# Mutating a minibinder against an IS200/IS605 family transposase

The target is an IS200/IS605 family transposase from Chitinophagaceae.

Target sequence: MSDTCIRAHFHMVYAVKYRAALIAPAWQGRLHQYSIGLIEEHGHDVLALNSMPDHLHVLLRYNINETIPHLMQHLKRDTSRWINAQGFVRGKFAWQVGYGGFVVEPFRIDTVVKYIRNQEEHHRKKTMRQEIKLLVEREGIPYDPRYGFQEPE

Starting binder: MKSIKLEIFRLSKNAFLVIAFASDDDDSSKRTYLGTFIFETDNNEDDLNFFLDAALDLLEEILEAEEKKQ

Predicted starting complex, target first:
């Protein structure tokens, strides 16, 4: 039964365990095609997908017949199993537990698509900015992007 | 001038909700919603910092793109 009209878009981010830089250019494209196939087999539409050596971004049009945690569990399980079966890495490939998700408003879709497609350029610029180090403390406190986590007053 | 403001809520041991706005520095009543993030992660500081950093990177891109249209 699919006569419900829901238009929800999610930008998902997930990373290689320990943020190891294991996704090599030689098989990156194969990973992208396999991941797209799995997500679409689950009934969602992939609008953009790209990866860096240590993490992956996807923008999908979400079908409400499946929860996001269920999708991510299966996507990670099946892709890691496939990567290991192909022998792409010397050891064992695994994803880090967890993911980040971002609800994308329809009028921002094009901006997010461009962001995902240009990941290498964004990381080059960010690496330059990271020469200005930020300290981040974890205590469930407000976060200001100019200063990081702030001490309570 | 506009700044990105984040409201971060811990939903459980391993889940966080982040609500983001652009706020006008001269008029705090002028706020633009930028997005909502949900992070599911181990209670590991490095993983939380990674997801927050990825979120901020995207939010800055969104804000820049929308300011160019004005």
């Amino acid at each position: 039964m699919s006569d419900t009209c829901i238009r929800a878009h999610f930008h998902m981010v997930y990373a290689v365990k320990y943020r190891a830089a294991l996704i090599a250019p030689a098989w990156q494209g194969r990973l992208h095609q396999y991941s797209i196939g799995l997500i679409e087999e689950h009934g969602h539409d992939v609008l953009a997908l790209n990866s860096m050596p240590d993490h992956l971004h996807v923008l999908l049009r979400y079908n409400i017949n499946e929860t996001i945690p269920h999708l991510m569990q299966h996507l990670k399980r099946d892709t890691s199993r496939w990567i290991n079966a192909q022998g792409f890495v010397r050891g064992k490939f695994a994803w880090q537990v967890g993911y980040g998700g971002f609800v994308v408003e329809p009028f921002r879709i094009d901006t997010v698509v461009k962001y995902i497609r240009n990941q290498e350029e964004h990381h080059r610029k960010k690496t330059m900015r990271q020469e200005i180090k930020l300290l981040v403390e974890r205590e469930g406190i407000p976060y200001d992007p100019r200063y990081g986590f702030q001490e309570p007053e | 001038m506009k700044s990105i403001k984040l409201e971060i809520f811990r939903l459980s041991k391993n889940a966080f909700l982040v609500i983001a706005f652009a706020s006008d520095d001269d008029d705090s009543s002028k706020r633009t919603y930028l997005g909502t993030f949900i992070f599911e992660t181990d209670n590991n500081e490095d993983d939380l910092n990674f997801f927050l950093d990825a979120a901020l990177d995207l939010l800055e891109e969104i804000l820049e793109a929308e300011e160019k249209k004005q």

All structures and binding effects here are computed predictions, not measurements.

## Round 1: L34I+F50G

Binder Leu34, on strand 3, hydrogen-bonds through its backbone to target Arg108. On the binder's helix, Phe50 nestles among target Val13, Ala15, Arg19 and His55. Set against the starting design, the variant's predicted affinity comes out far behind. No reliable complex emerges, plausibly because glycine both empties a pocket and destabilizes the helix. The start remains the incumbent.

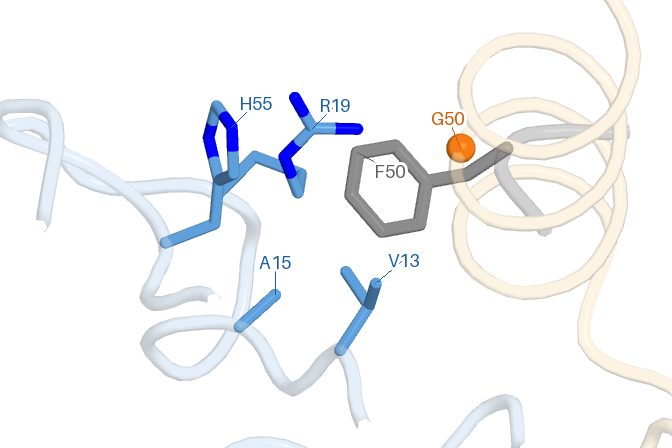
F50G beside target Val13, Ala15, Arg19 and His55, with the old residue gray, the new orange and the target blue. Only one of the repeated predictions is pictured each time, with dashes for its possible hydrogen bonds; the text counts only contacts that most of the models share.

## Round 2: E45H+I62Q

Both mutations are on the helix, where Glu45 grazes target Val136 and Glu137, and Ile62 rests against target Phe102 and Arg108. As modeled, the pair appears to impair binding severely. The binder's placement becomes uncertain. Putting a polar amide into Ile62's hydrophobic contact is the likelier cause.

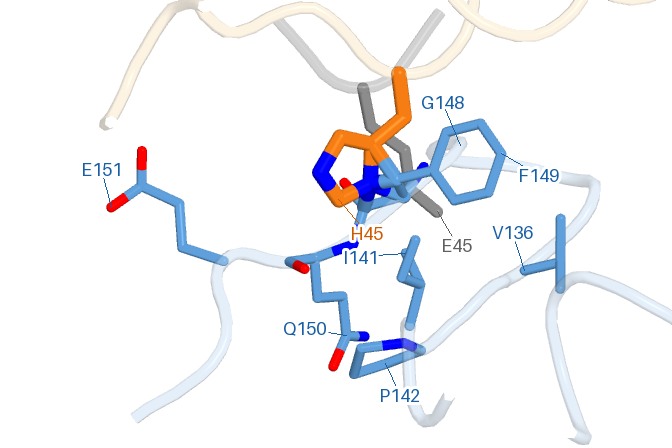
E45H with target Val136, Ile141 and Phe149.

## Round 3: L34R+D53Q

Leu34 has its backbone bond to target Arg108, and helix residue Asp53 forms a salt bridge with target Lys126. With these mutations, the binder is predicted to bind less avidly. Arg34 keeps the bond, but Gln53 finds no lasting partner. Binder Tyr33 loses target Glu105 and Arg108, although Ile62 gains target Val112. Adding net positive charge near basic target residues may be the trouble.

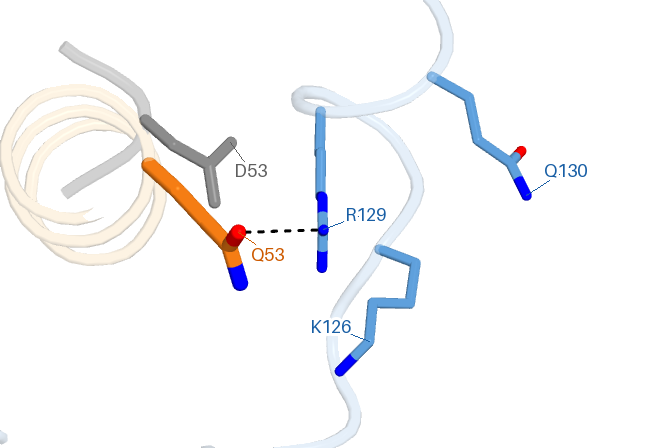
D53Q with target Lys126, Arg129 and Gln130.

## Round 4: F37A+F51L

Strand residue Phe37 touches target Phe102, while helix residue Phe51 covers target Val13, Tyr99 and Gly100. The prediction is a better binder, and it becomes the incumbent. Ala37 still meets Phe102, Leu51 keeps Tyr99, and the pose shifts, bringing binder Ala54 against target Val13. Trimming bulky rings may let the binder seat better, though neither mutation can take sole credit.

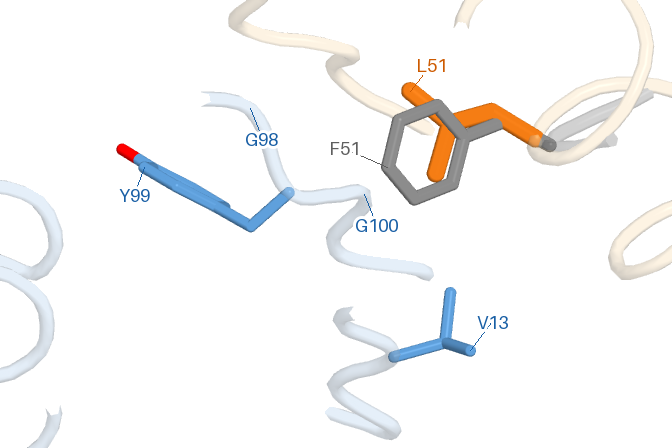
F51L with target Val13, Gly98, Tyr99 and Gly100.

## Round 5: A37Q+F50E

Ala37 lies against target Phe102, and Phe50 occupies the pocket by target Val13 and Ala15. This variant shows a large loss of predicted affinity. It has no dependable docking arrangement. Burying a carboxylate in that pocket is probably costly, and Gln37 may add crowding.

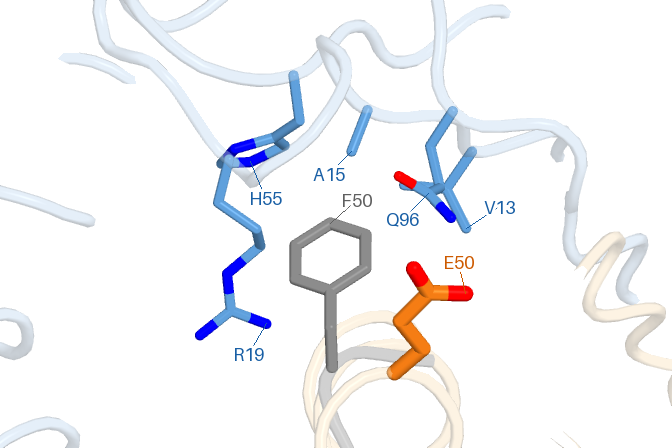
F50E laid onto the incumbent's pose, with target Val13, Ala15, Arg19 and His55.

## Round 6: I38L+F50L

Strand residue Ile38 pairs backbone to backbone with target Gly101, while Phe50 reaches target Arg19 and His55. If both become leucine, the target is expected to find the binder a much looser partner. No convincing pose remains. Hydrophobicity alone may not replace a flat ring, and leucine also favors strands less than isoleucine does.

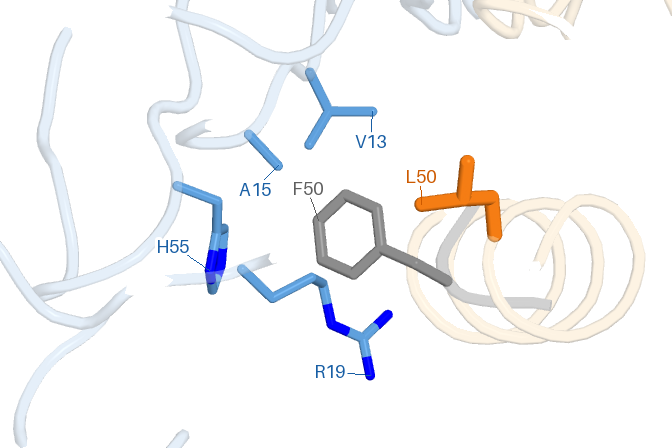
F50L overlaid on the incumbent's pose, with target Val13, Ala15, Arg19 and His55.

## Round 7: T32V+E40Q

On strand 3, Thr32 brushes target Arg108, and Glu40 lies against target Tyr99, sharing a backbone hydrogen bond. Predicted affinity comes out about even, so the incumbent stays. Both positions keep their contacts, though binder Phe39 loses target Gly100. The charge at position 40 seems dispensable.

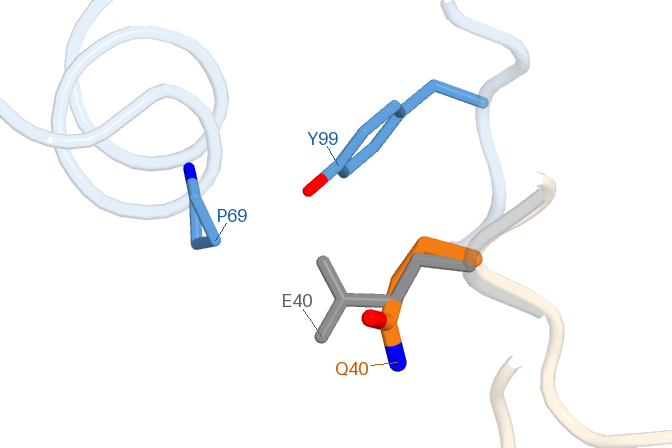
E40Q with target Pro69 and Tyr99.

## Round 8: T36F+D47Y

Strand residue Thr36 pairs with the backbone of target Val103, and helix residue Asp47 touches target Gln96. In the model, these mutations appear to weaken binding greatly. With no trustworthy complex to inspect, crowding by either new ring is only a guess.

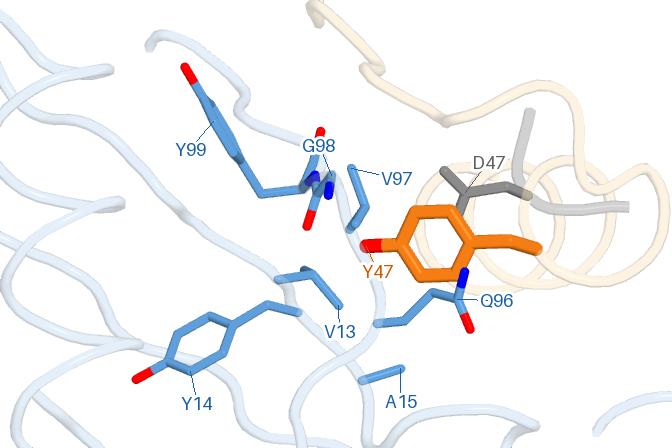
D47Y with target Gln96, Val97, Gly98 and Tyr99.

## Round 9: F50W+D57Y

Phe50 fills its pocket, while Asp57, further along the helix, hydrogen-bonds to target Tyr115 and His122 and pairs with target Lys126. The prediction suggests this variant may well bind far less avidly. Its docking is unresolved. Tyrosine probably disrupts the polar network, and tryptophan may strain the pocket.

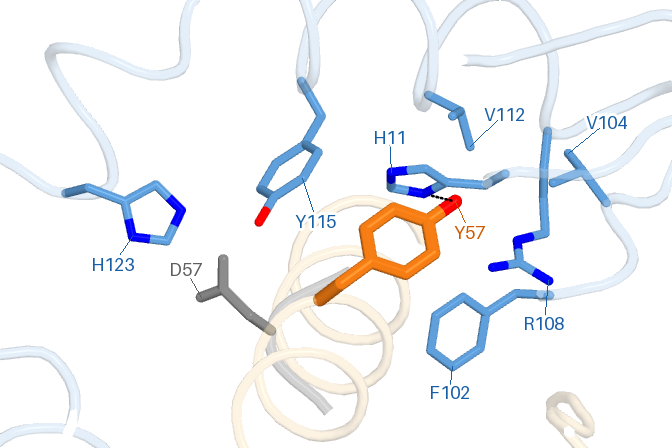
D57Y with target His11, Phe102, Val112 and Tyr115.

## Round 10: L34D+D47I

Leu34's backbone bonds to target Arg108, and Asp47 sits against target Gln96. The computed verdict is a much worse binder. No credible pose is available to explain why. Aspartate is a poor strand former, and isoleucine may suit the polar Gln96 badly.

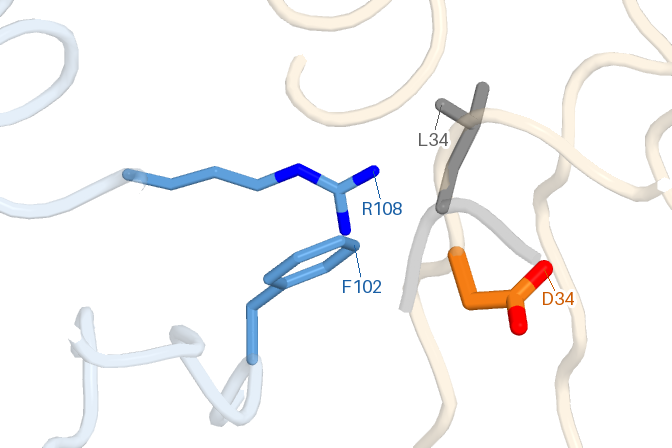
L34D placed on the incumbent's pose, with target Phe102 and Arg108.

## Round 11: L58R+E60S

On the helix, Leu58 is surrounded by target His11, Phe102, Val112 and Tyr115, and Glu60 forms a salt bridge with target Lys126. Predicted affinity falls sharply. The binder cannot be placed reliably, probably because a long, charged side chain enters a largely nonpolar site while a salt bridge is removed.

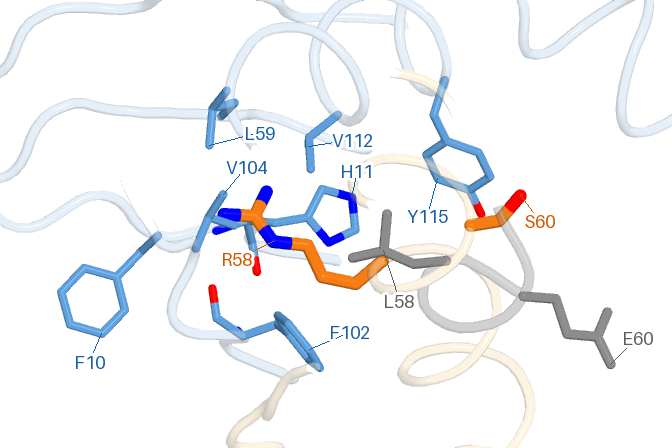
L58R+E60S laid onto the incumbent's pose, with target His11, Phe102, Val112 and Tyr115.

## Round 12: E40P+L51F

Glu40 and Leu51 both touch target Tyr99, with Glu40 also bonding to its backbone. If these mutations go in, the model expects a far looser partner. Pro40 still touches Tyr99 but loses the bond, consistent with proline's missing amide hydrogen. The restored Phe51 reaches target Val13, Gly98, Tyr99 and Gly100, yet the pose shifts and binder Leu58 loses target Phe102. Extra local contact apparently cannot offset these losses.

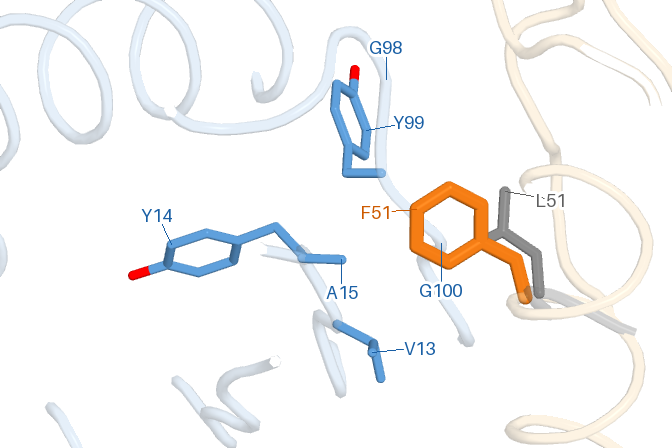
L51F with target Val13, Gly98, Tyr99 and Gly100.

## Round 13: E40N+L58A

Glu40 pairs with target Tyr99, and Leu58 fills the site around target Phe102 and Tyr115. Against the incumbent, predicted affinity comes out far behind. No well-defined complex results. Since position 40 tolerates an amide in round 7, lost bulk at 58 is the stronger suspect, although asparagine could also weaken the strand.

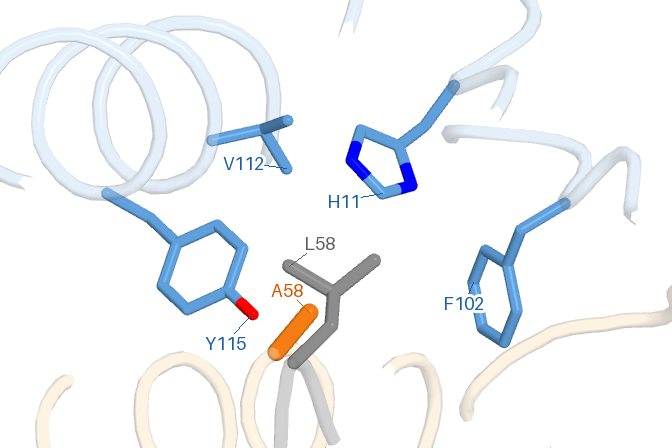
L58A overlaid on the incumbent's pose, with target His11, Phe102, Val112 and Tyr115.

## Round 14: T36I+A54I

Thr36 shares a backbone bond with target Val103, and helix residue Ala54 touches target Val13. This pair appears to enhance modeled binding and joins the incumbent. Ile36 keeps the bond and adds packing against Val103, while Ile54 spans target Val13, His57 and Phe102.

The pose shifts, bringing binder Phe39 and Ala55 to target Phe102, and Leu51 to target Gly100. Binder Tyr33 loses its bond to target Arg108, as Asp57 does with target His122 and Lys126. Fuller hydrophobic packing seems to outweigh those polar losses.

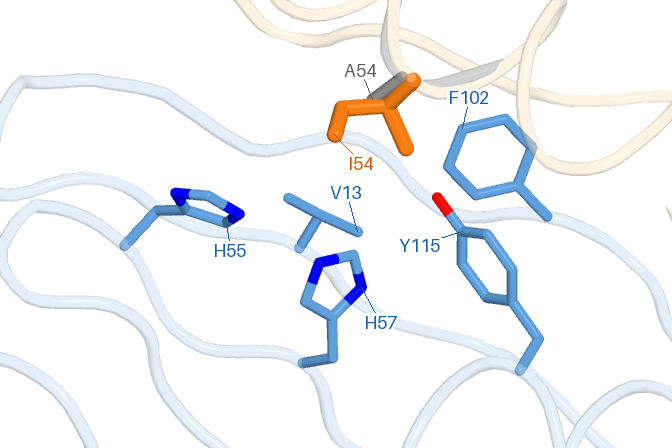
A54I, with the old binder laid onto the new pose, beside target Val13, His57 and Phe102.

## Round 15: F50W+E66L

Phe50 sits in its usual pocket, and Glu66, late in the helix, forms a salt bridge with target Arg108. With these mutations, the binder is expected to bind less avidly. Trp50 retains the pocket contacts, but Leu66 has no stable partner. In the shifted pose, binder Tyr33, Asp47 and Leu58 gain target Arg108, Arg19 and Phe102 respectively, while Leu51 loses target Gly100. The missing Glu66 bridge or the larger ring could be responsible.

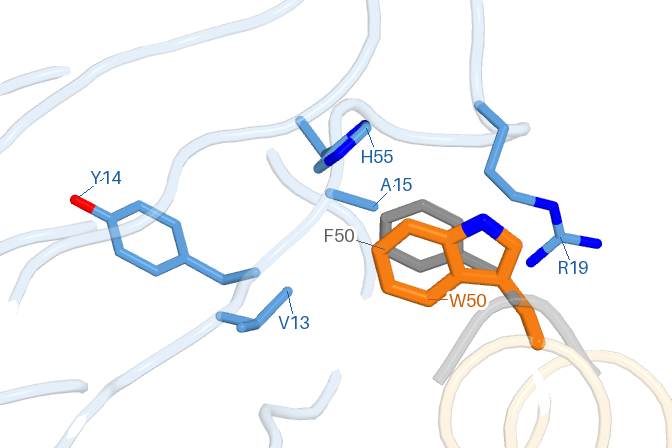
F50W with target Val13, Ala15, Arg19 and His55.

## Round 16: D53P+D57G

Asp53 now only skims target Arg129, while Asp57 lies against target Tyr115 and hydrogen-bonds to it. The prediction is a far worse binder. Its position is unclear. Proline and glycine probably destabilize the middle of the helix, and glycine has no side chain to offer Tyr115.

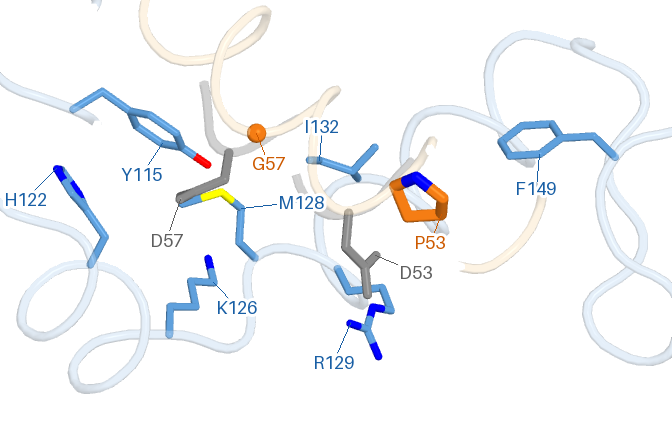
D53P+D57G with target Tyr115, His122, Lys126 and Arg129.

## Round 17: N49Y+D57L

Helix residue Asn49 lightly contacts target Ile132 and Lys133, and Asp57 bonds to target Tyr115. The variant shows a steep loss of predicted affinity. No reliable pose appears. Leucine suits a helix but its side chain cannot hydrogen-bond, which suggests Asp57's polar contact matters, though Tyr49 could also clash.

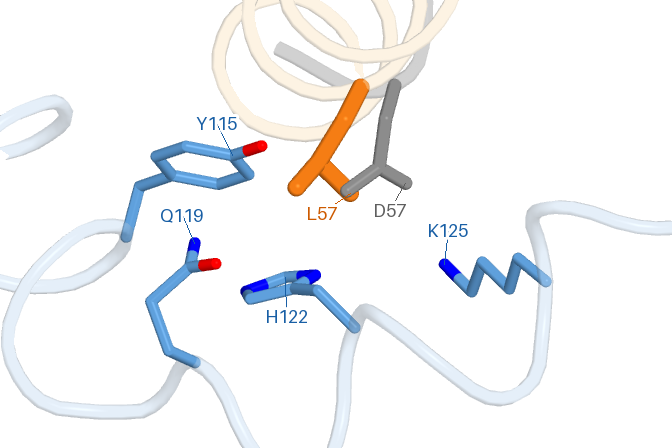
D57L placed on the incumbent's pose, with target Tyr115, Gln119 and His122.

## Round 18: E40V+D47Q

Glu40 pairs with target Tyr99, and Asp47 touches and hydrogen-bonds to target Gln96. If both mutations are made, the target is predicted to find a tighter partner, so both are kept. Val40 preserves the pairing and contacts target Gly98 and Tyr99, while Gln47 bonds to the backbone of target Val97. Binder Asp42 and Leu51 gain target Val97 and Val13 respectively. Valine's strand preference and glutamine's longer reach may both help.

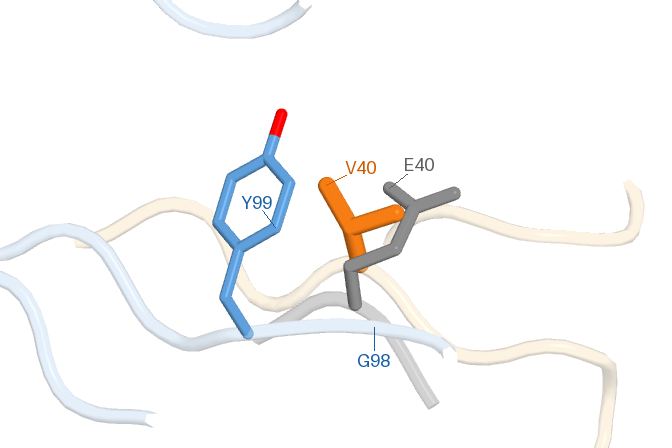
E40V with target Gly98 and Tyr99.

## What this target wants

The best design carries T36I+A54I, F37A+F51L and E40V+D47Q. It is predicted to bind far better than the start, with a confidently modeled interface.

Final binder: MKSIKLEIFRLSKNAFLVIAFASDDDDSSKRTYLGIAIFVTDNNEDQLNFLLDIALDLLEEILEAEEKKQ

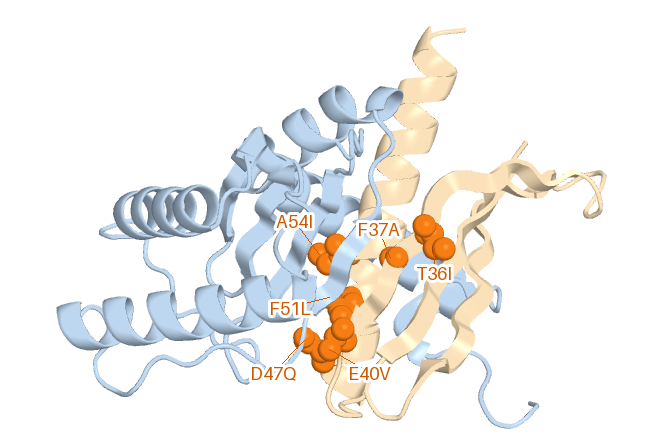
The final complex, with the target pale blue, the binder pale orange and the side chains changed from the start as orange spheres.

The predictions favor a binder strand whose positions 36, 38 and 40 pair with the backbones of target Val103, Gly101 and Tyr99. Beta-branched isoleucine and valine suit these sites, whereas proline at 40 loses the pairing.

Over target Val13 and Phe102, they favor carefully placed hydrophobic bulk: small Ala37, medium Leu51 and Ile54, and Phe50 in its pocket. Near target Tyr115, they favor nonpolar Leu58 and hydrogen-bonding Asp57. At the edges, Gln47 reaches the target's backbone, while Ile62 and acidic Glu66 engage target Arg108.

Every variant replacing Phe50, Asp57 or Leu58 is predicted to bind worse. Charges in nonpolar sites and helix breakers also look best avoided. Because all mutations come in pairs, these preferences for individual positions remain inferences.